Target, a DUF4406 domain-containing protein from Methanobrevibacter sp.: MSKLKIMLSRPMKGKTKTEIDKDTNEMANLIFDYYGEATYDIMSSIVEDHTEKSELECFSESIFFMSQADMLAMGHGWENSRGCKLEHEIAKAYNVPIIYLDDIKKELCE

Starting nanobody, numbered sequentially along its chain: QVQLQESGGGLVQAGGSLRLSCAASGNIDRIPNMGWYRQAPGKEREFVAGILNGTVAFYADSVKGRFTISRDNAKNTVYLQMNSLKPEDTAVYYCAVVVRVRGKRRRGERYWGQGTQVTVSS

Predicted structure:
């Protein structure tokens, strides 16, 4: 079964693996609560502390991920992250659809 | 509180075309997800096509390039244009929507149409 691929864009600098996993789960739950039953796949990238990769190598992998995605989902705090802002600009420039999870969360709140 | 009106099914020869419609009405605030599923005799219901936010379309591999989903936001209506139909496309087609109901729970609710028969003869 083909699935819609959604890439997550969220600040990860200074966060533990546990915090990133919690953020990932929260973002996925927002998407499922808003759009319903998943015929989509939440693409996740795992932050690997102590990786030998440069910041630019990590960013290039992010762009490769985005090239395979059908949508980019911006997580909380994305406006204050260099990487998220660049991903957002590239998505705009290359017509990758963007959703904003803070807006979705606001709509889901009572 | 939400009603789905499906139309457009029928009998068609292989290679032909059909256009399915599904209009959602009732106490609706938003419809984040609209789409189509199908069920052939003796098989499980399977995803065919979906459209998120009225703009992002996605398809099962078996129908890519032949089917096109679209949405008229003013009418809360989703369409499935089915071209180059094959006997294997014979099934009951179900409209499926995720609706946020005005003044009710925050989480969207999924609603199903009653289904419309599509029969493709060889």
């Amino acid at each position: 079964m083909s699935k819609l691929k959604i890439m997550l864009s969220r600040p990860m600098k200074g966060k533990t693996k546990t915090e990133i996993d919690k953020d990932t789960n929260e973002m996925a739950n927002l998407i499922f609560d808003y759009y319903g039953e998943a015929t989509y796949d939440i693409m996740s990238s795992i932050v690997e502390d102590h990786t030998e990769k440069s910041e630019l190598e990590c960013f290039s992998e992010s762009i490769f991920f985005m090239s395979q995605a059908d949508m980019l989902a911006m997580g909380h705090g994305w406006e204050n992250s260099r990487g998220c802002k660049l991903e957002h600009e590239i998505a705009k420039a290359y017509n990758v659809p963007i959703i904003y999870l803070d807006d979705i969360k606001k709509e889901l709140c009572e | 509180q939400v009603q789905l009106q499906e139309s457009g099914g029928g009998l068609v020869q292989a290679g032909g075309s059909l256009r399915l419609s599904c209009a959602a009405s009732g106490n609706i605030d938003r419809i984040p997800n609209m789409g189509w599923y199908r069920q052939a005799p003796g098989k499980e219901r399977e995803f065919v096509a979906g459209i998120l936010n009225g703009t992002v379309a996605f398809y099962a591999d078996s129908v890519k390039g032949r089917f096109t989903i679209s949405r008229d936001n003013a009418k809360n209506t989703v369409y499935l244009q089915m071209n180059s139909l094959k006997p294997e496309d014979t099934a009951v087609y179900y409209c499926a929507v995720v609706v946020r109901v005005r003044g009710k729970r925050r989480r969207g609710e999924r609603y199903w149409g009653q289904g419309t028969q599509v029969t493709v003869s060889s």

All structures and outcomes below are computed predictions, plausible but untested by experiment.

## Mutant 1

Q: What happens when the binder takes Pro32 to Ala, Asn33 to Lys, Asn53 to Gln and Gly108 to Ala?

A: It ranks far lower than the template, the best design so far, which here is the starting nanobody. In the template, Pro32 rests against target Tyr34 and Tyr35, both asparagines hydrogen-bond to target Tyr35, and Gly108 forms a backbone hydrogen bond with target Asp33. The mutant cannot be placed reliably, so its own contacts are unknown.

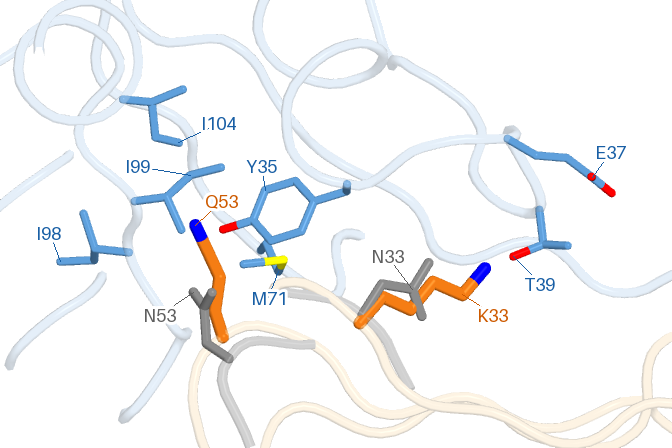
Binder Asn53 to Gln and Asn33 to Lys are laid onto the template's pose, with old side chains gray, new ones orange, and target residues, including Tyr35 and Glu37, blue. Here and below, any dashes link polar atoms that lie close in one sampled model; only those that persist from model to model count as bonds in the text.

## Mutant 2

Q: How does the binder fare with Pro32 to Met, Asn33 to Tyr, Leu52 to Ile and Arg107 to Ser?

A: It is expected to be a much weaker binder, and its pose is uncertain. The template's Leu52 sits among target Leu4, Tyr35 and Met71, while its Arg107 lies against target Asp33. Isoleucine branches nearer the backbone and serine lacks the positive charge, but the larger residues in CDR1 could equally be responsible.

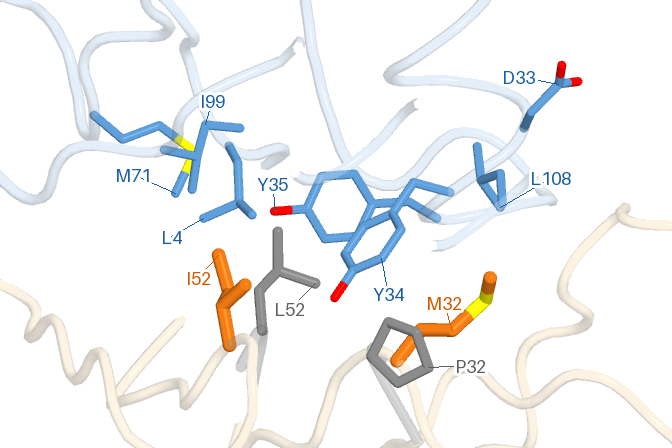
Binder Leu52 to Ile and Pro32 to Met appear with target Leu4, Tyr34, Tyr35 and Met71.

## Mutant 3

Q: What follows from binder Pro32 to Ile with Gly108 to Phe?

A: The pair ranks far lower. The original compact residues meet the target helix from Asp33 to Tyr35. Bulkier replacements may crowd that approach, though no dependable pose emerges to confirm it.

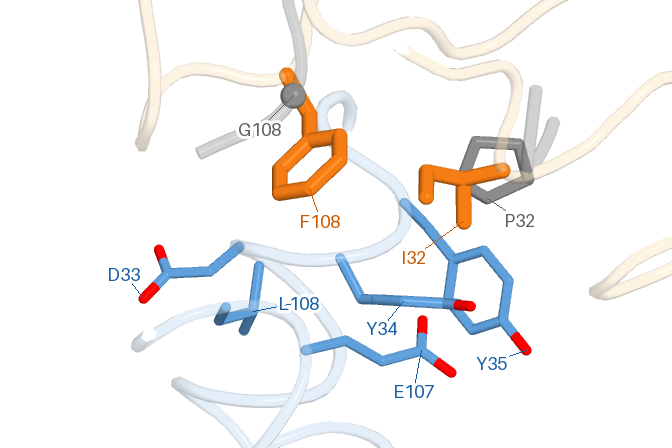
Binder Pro32 to Ile and Gly108 to Phe are shown with target Asp33, Tyr34 and Tyr35.

## Mutant 4

Q: What if the binder carries Arg30 to Tyr, Pro32 to Met, Arg106 to Asn and Arg110 to His?

A: Much weaker binding is predicted, with no clear placement. Tyrosine cannot reproduce the salt bridge from binder Arg30 to target Glu107, and the proline beside the target's tyrosines is also gone. The other two arginines only graze the target in the template.

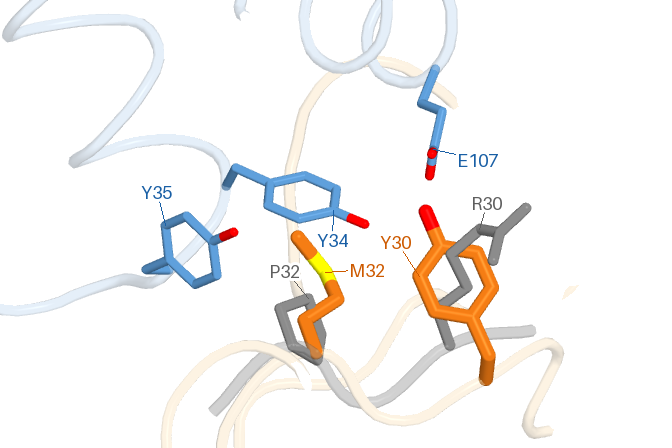
Binder Pro32 to Met and Arg30 to Tyr are overlaid on the template's pose near target Tyr34, Tyr35 and Glu107.

## Mutant 5

Q: Where do Leu52 to Tyr, Phe58 to Asn, Arg106 to Gly and Gly108 to Ala leave the binder?

A: They leave it ranked far below the template. Binder Leu52 and Phe58, both in CDR2, originally share a hydrophobic contact with target Leu4. A bulky tyrosine and a small polar asparagine plausibly suit that surface poorly, but the new contacts are unresolved.

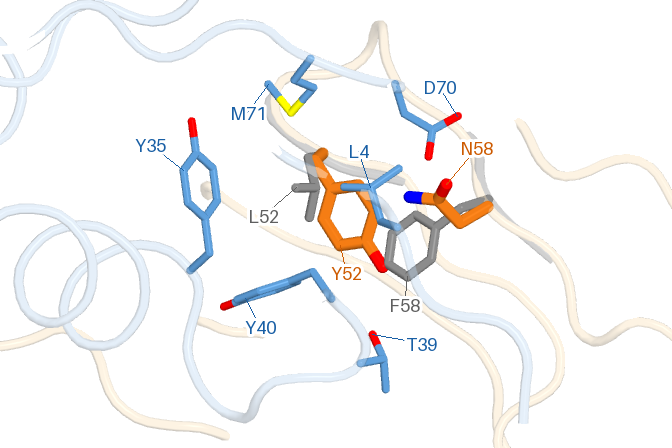
Binder Leu52 to Tyr and Phe58 to Asn are laid onto the template's pose beside target Leu4, Tyr35 and Thr39.

## Mutant 6

Q: What comes of binder Pro32 to Phe, Asn33 to Val, Val98 to Trp and Gly108 to Tyr?

A: A much weaker binder is expected. In the template, Val98 of CDR3 nestles against target Tyr35 and Gly36. Three new aromatic side chains may overfill this region, and valine lacks the hydrogen-bonding amide of binder Asn33. Without a trustworthy pose, these remain guesses.

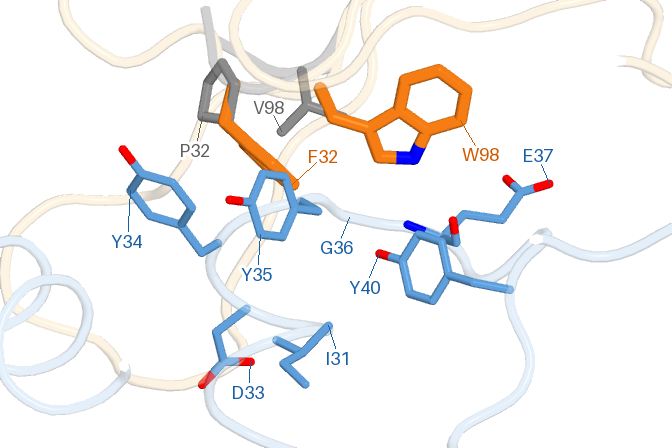
Binder Pro32 to Phe and Val98 to Trp are superimposed on the template's pose near target Tyr34, Tyr35 and Gly36.

## Mutant 7

Q: How does the binder respond to Phe58 to Leu, Arg100 to Lys, Arg106 to Gly and Arg110 to Leu?

A: It ranks far lower and finds no convincing position. The template's Phe58 lies against target Leu4 and Thr39, and its Arg100 hydrogen-bonds to the backbone of target Glu107. Leucine and lysine keep the general chemistry, but may lack the shape and reach for these contacts.

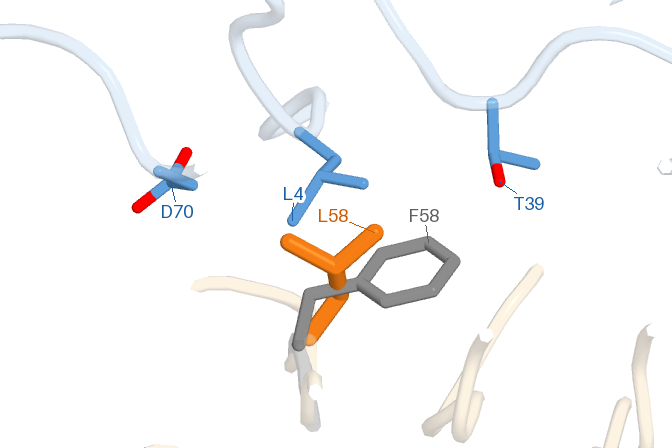
Binder Phe58 to Leu is laid onto the template's pose with target Leu4, Thr39 and Asp70.

## Mutant 8

Q: What do Asn53 to Arg and Arg106 to Thr do to the binder?

A: They are predicted to weaken binding greatly. Binder Asn53 originally hydrogen-bonds to target Tyr35, whereas binder Arg106 only brushes target Leu108. A long arginine may not fit where the asparagine does, although the uncertain pose leaves the cause open.

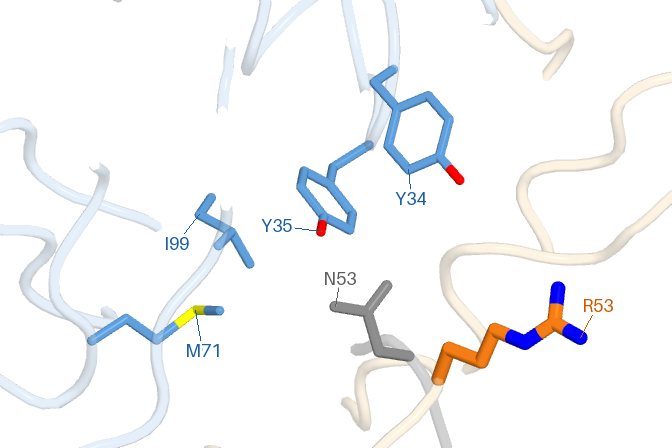
Binder Asn53 to Arg is overlaid on the template's pose near target Tyr35, Met71 and Ile99.

## Mutant 9

Q: How does a binder with Arg30 to Asn, Leu52 to Tyr, Phe58 to Gln and Tyr59 to Gln compare?

A: This mutant ranks far lower, without a reliable pose. It gives up the charge that pairs with target Glu107 and puts more polar groups at the positions facing target Leu4. Either could be costly. The template's Tyr59 makes only a glancing contact with target Ser2.

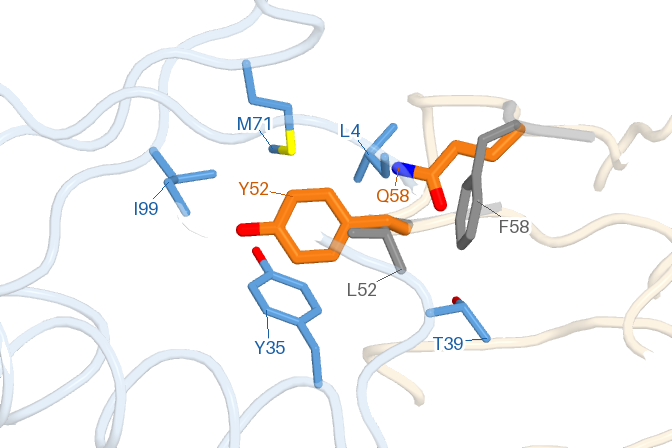
Binder Leu52 to Tyr and Phe58 to Gln are set onto the template's pose beside target Leu4, Thr39 and Met71.

## Mutant 10

Q: What is the effect of binder Pro32 to Ala with Arg110 to Lys?

A: The result is expected to be a much weaker binder, and it cannot be placed with confidence. Binder Arg110 hardly reaches the target, so suspicion falls on the proline, whose ring meets target Tyr34 and Tyr35 and may stiffen CDR1. A cost from the lysine cannot be excluded.

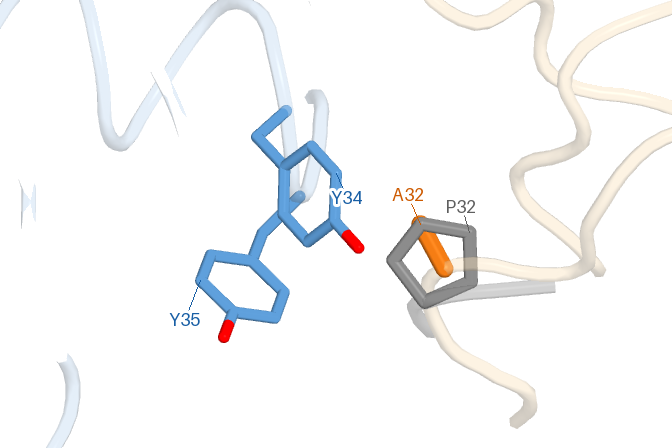
Binder Pro32 to Ala is laid onto the template's pose beside target Tyr34 and Tyr35.

## Mutant 11

Q: Where does the binder stand after Asn53 to Asp and Arg110 to Gln?

A: It ranks about level with the template, which is retained. Binder Asp53, similar in size to asparagine, stays against target Tyr35 but loses the hydrogen bond, suggesting that this bond is dispensable. Binder Gln110 remains peripheral, just skimming target Glu37.

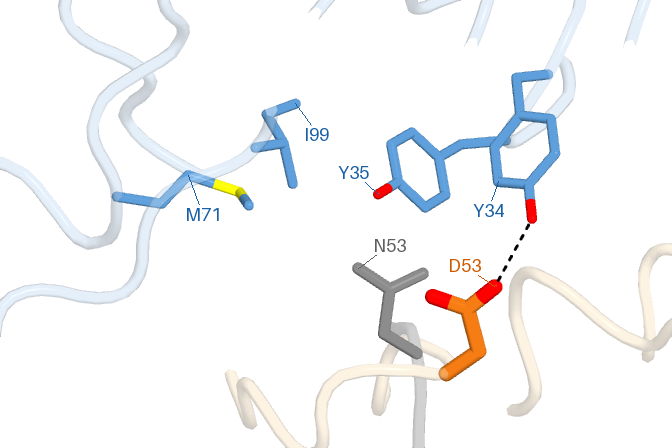
Binder Asn53 to Asp appears with target Tyr34, Tyr35, Met71 and Ile99.

## Mutant 12

Q: What happens with Arg107 to His and Arg110 to Asn in the binder's CDR3?

A: The mutant ranks lower. Binder His107 scarcely reaches target Asp33, binder Asn110 has no lasting contact, and the unchanged Arg100 loses its contact with target Tyr34. Histidine, shorter than arginine and mostly neutral, is probably a poorer partner for aspartate.

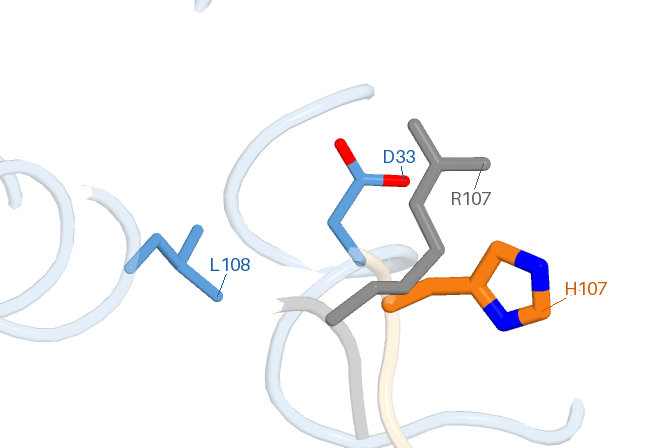
Binder Arg107 to His is shown with target Asp33 and Leu108.

## Mutant 13

Q: How do binder Val56 to Phe and Val98 to Met fare?

A: Predicted binding is much weaker, with no settled pose. In the template, Val56 touches target Met71 and Pro97, and Val98 touches target Tyr35 and Gly36. Both replacements are hydrophobic but larger, which suggests crowding at one or both sites.

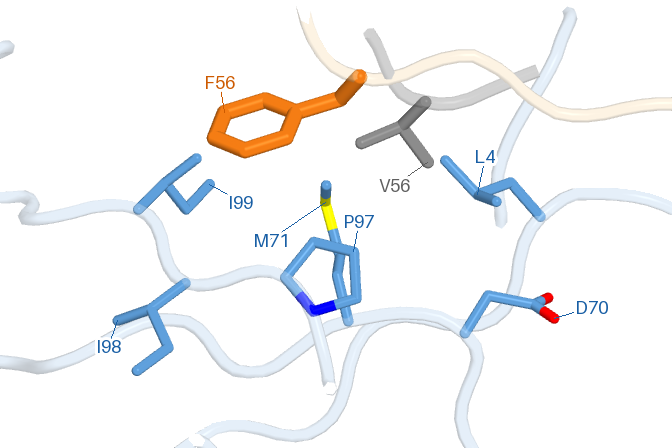
Binder Val56 to Phe is drawn with target Met71, Pro97 and Ile99.

## Mutant 14

Q: What about Arg106 to Phe and Arg110 to Lys in the binder?

A: Together they rank far lower, and the placement is unreliable. Both arginines make only faint contact in the template, so the contacts do not explain this result.

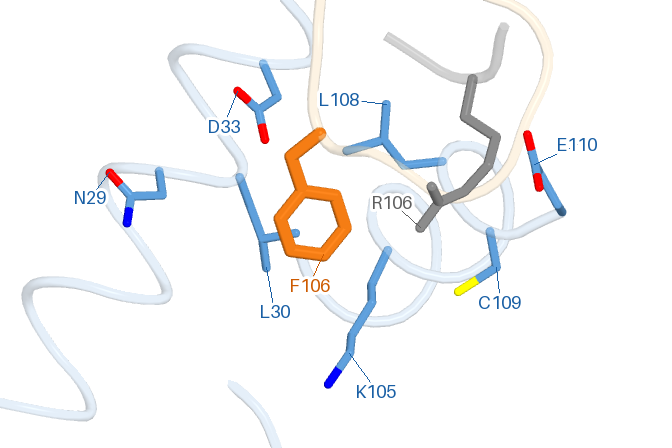
Binder Arg106 to Phe is overlaid on the template's pose near target Leu30, Asp33 and Leu108.

## Mutant 15

Q: What results from binder Arg106 to Gly and Arg107 to Lys?

A: This mutant ranks higher and becomes the template. Where arginine only brushes target Leu108, binder Gly106 forms a backbone-to-backbone hydrogen bond with it, perhaps helped by glycine's flexibility. Binder Lys107 keeps a positive charge against target Asp33. Neither substitution is tested alone, and both carry forward.

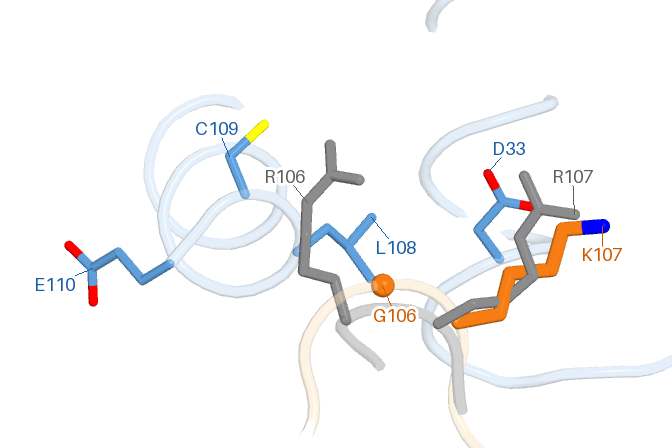
Binder Arg107 to Lys and Arg106 to Gly appear with target Asp33 and Leu108.

## Mutant 16

Q: How does the binder do with Asn53 to Asp, Gly54 to Val, Gly108 to Pro and Arg110 to Gln?

A: It is expected to be a stronger binder, and all four substitutions enter the template. Binder Val54 gains a hydrophobic contact with target Ile99, and binder Pro108 leans on target Tyr34, replacing glycine's backbone hydrogen bond to target Asp33. Binder Asp53 keeps the hydrogen bond to target Tyr35, while Gln110 stays marginal.

The gain comes despite binder Arg100 leaving target Tyr34 and binder Gly106 losing its bond to target Leu108. Since the substitutions at 53 and 110 are jointly neutral in mutant 11, the valine and proline are the likelier contributors.

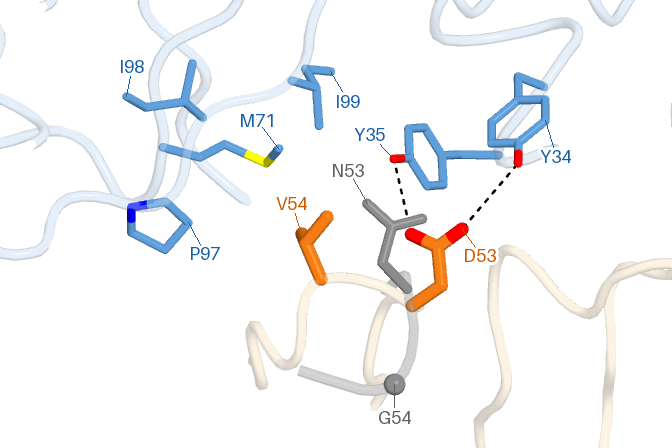
Binder Asn53 to Asp and Gly54 to Val are shown with target Tyr35 and Ile99.

## Mutant 17

Q: What follows when the binder takes Leu52 to Phe, Tyr59 to Asp, Val98 to Lys and Pro108 to Val?

A: It ranks lower, so the template stands. The contacts offer no clear reason, as all four positions keep their partners. Binder Lys98 even adds target Gly36, binder Arg100 settles against target Glu107, and binder Gly106 regains its bond to target Leu108. Partly burying a charge or losing proline's rigidity might offset these additions.

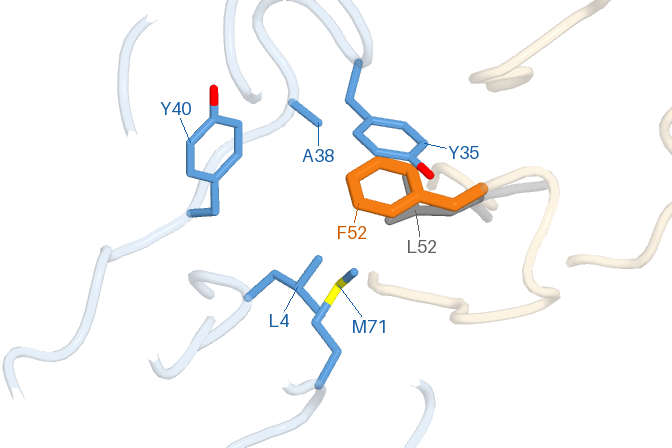
Binder Leu52 to Phe is drawn with target Leu4, Tyr35 and Met71.

## What this target wants

The best design is mutant 16, which ranks far higher than the start and carries Asn53 to Asp, Gly54 to Val, Arg106 to Gly, Arg107 to Lys, Gly108 to Pro and Arg110 to Gln. Its interface is predicted with moderate confidence.

Final nanobody: QVQLQESGGGLVQAGGSLRLSCAASGNIDRIPNMGWYRQAPGKEREFVAGILDVTVAFYADSVKGRFTISRDNAKNTVYLQMNSLKPEDTAVYYCAVVVRVRGKRGKPEQYWGQGTQVTVSS

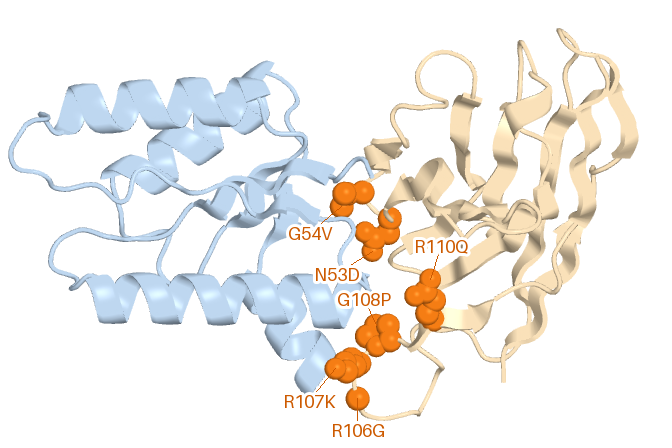
The final complex shows the target in pale blue and the binder in pale orange, with side chains that differ from the start as orange spheres.

The predictions favor compact binder residues around target Tyr34 and Tyr35: Pro32, Val98 and Pro108 for close contact, and Asn33 and Asp53 for hydrogen bonds. Next to these, binder Leu52, Val54, Val56 and Phe58 cover the hydrophobic surface formed by target Leu4, Met71, Pro97 and Ile99. Long, positive side chains suit the acidic sites, with binder Arg30, Arg100 and Lys107 forming salt bridges to target Glu107, Glu110 and Asp33, respectively.

The predictions disfavor replacing binder Pro32, Leu52 or Phe58, enlarging Val56 or Val98, placing a long side chain at 53, or removing the positive charge at 30 or 107. Because every mutant combines substitutions, these preferences for individual positions remain inferences.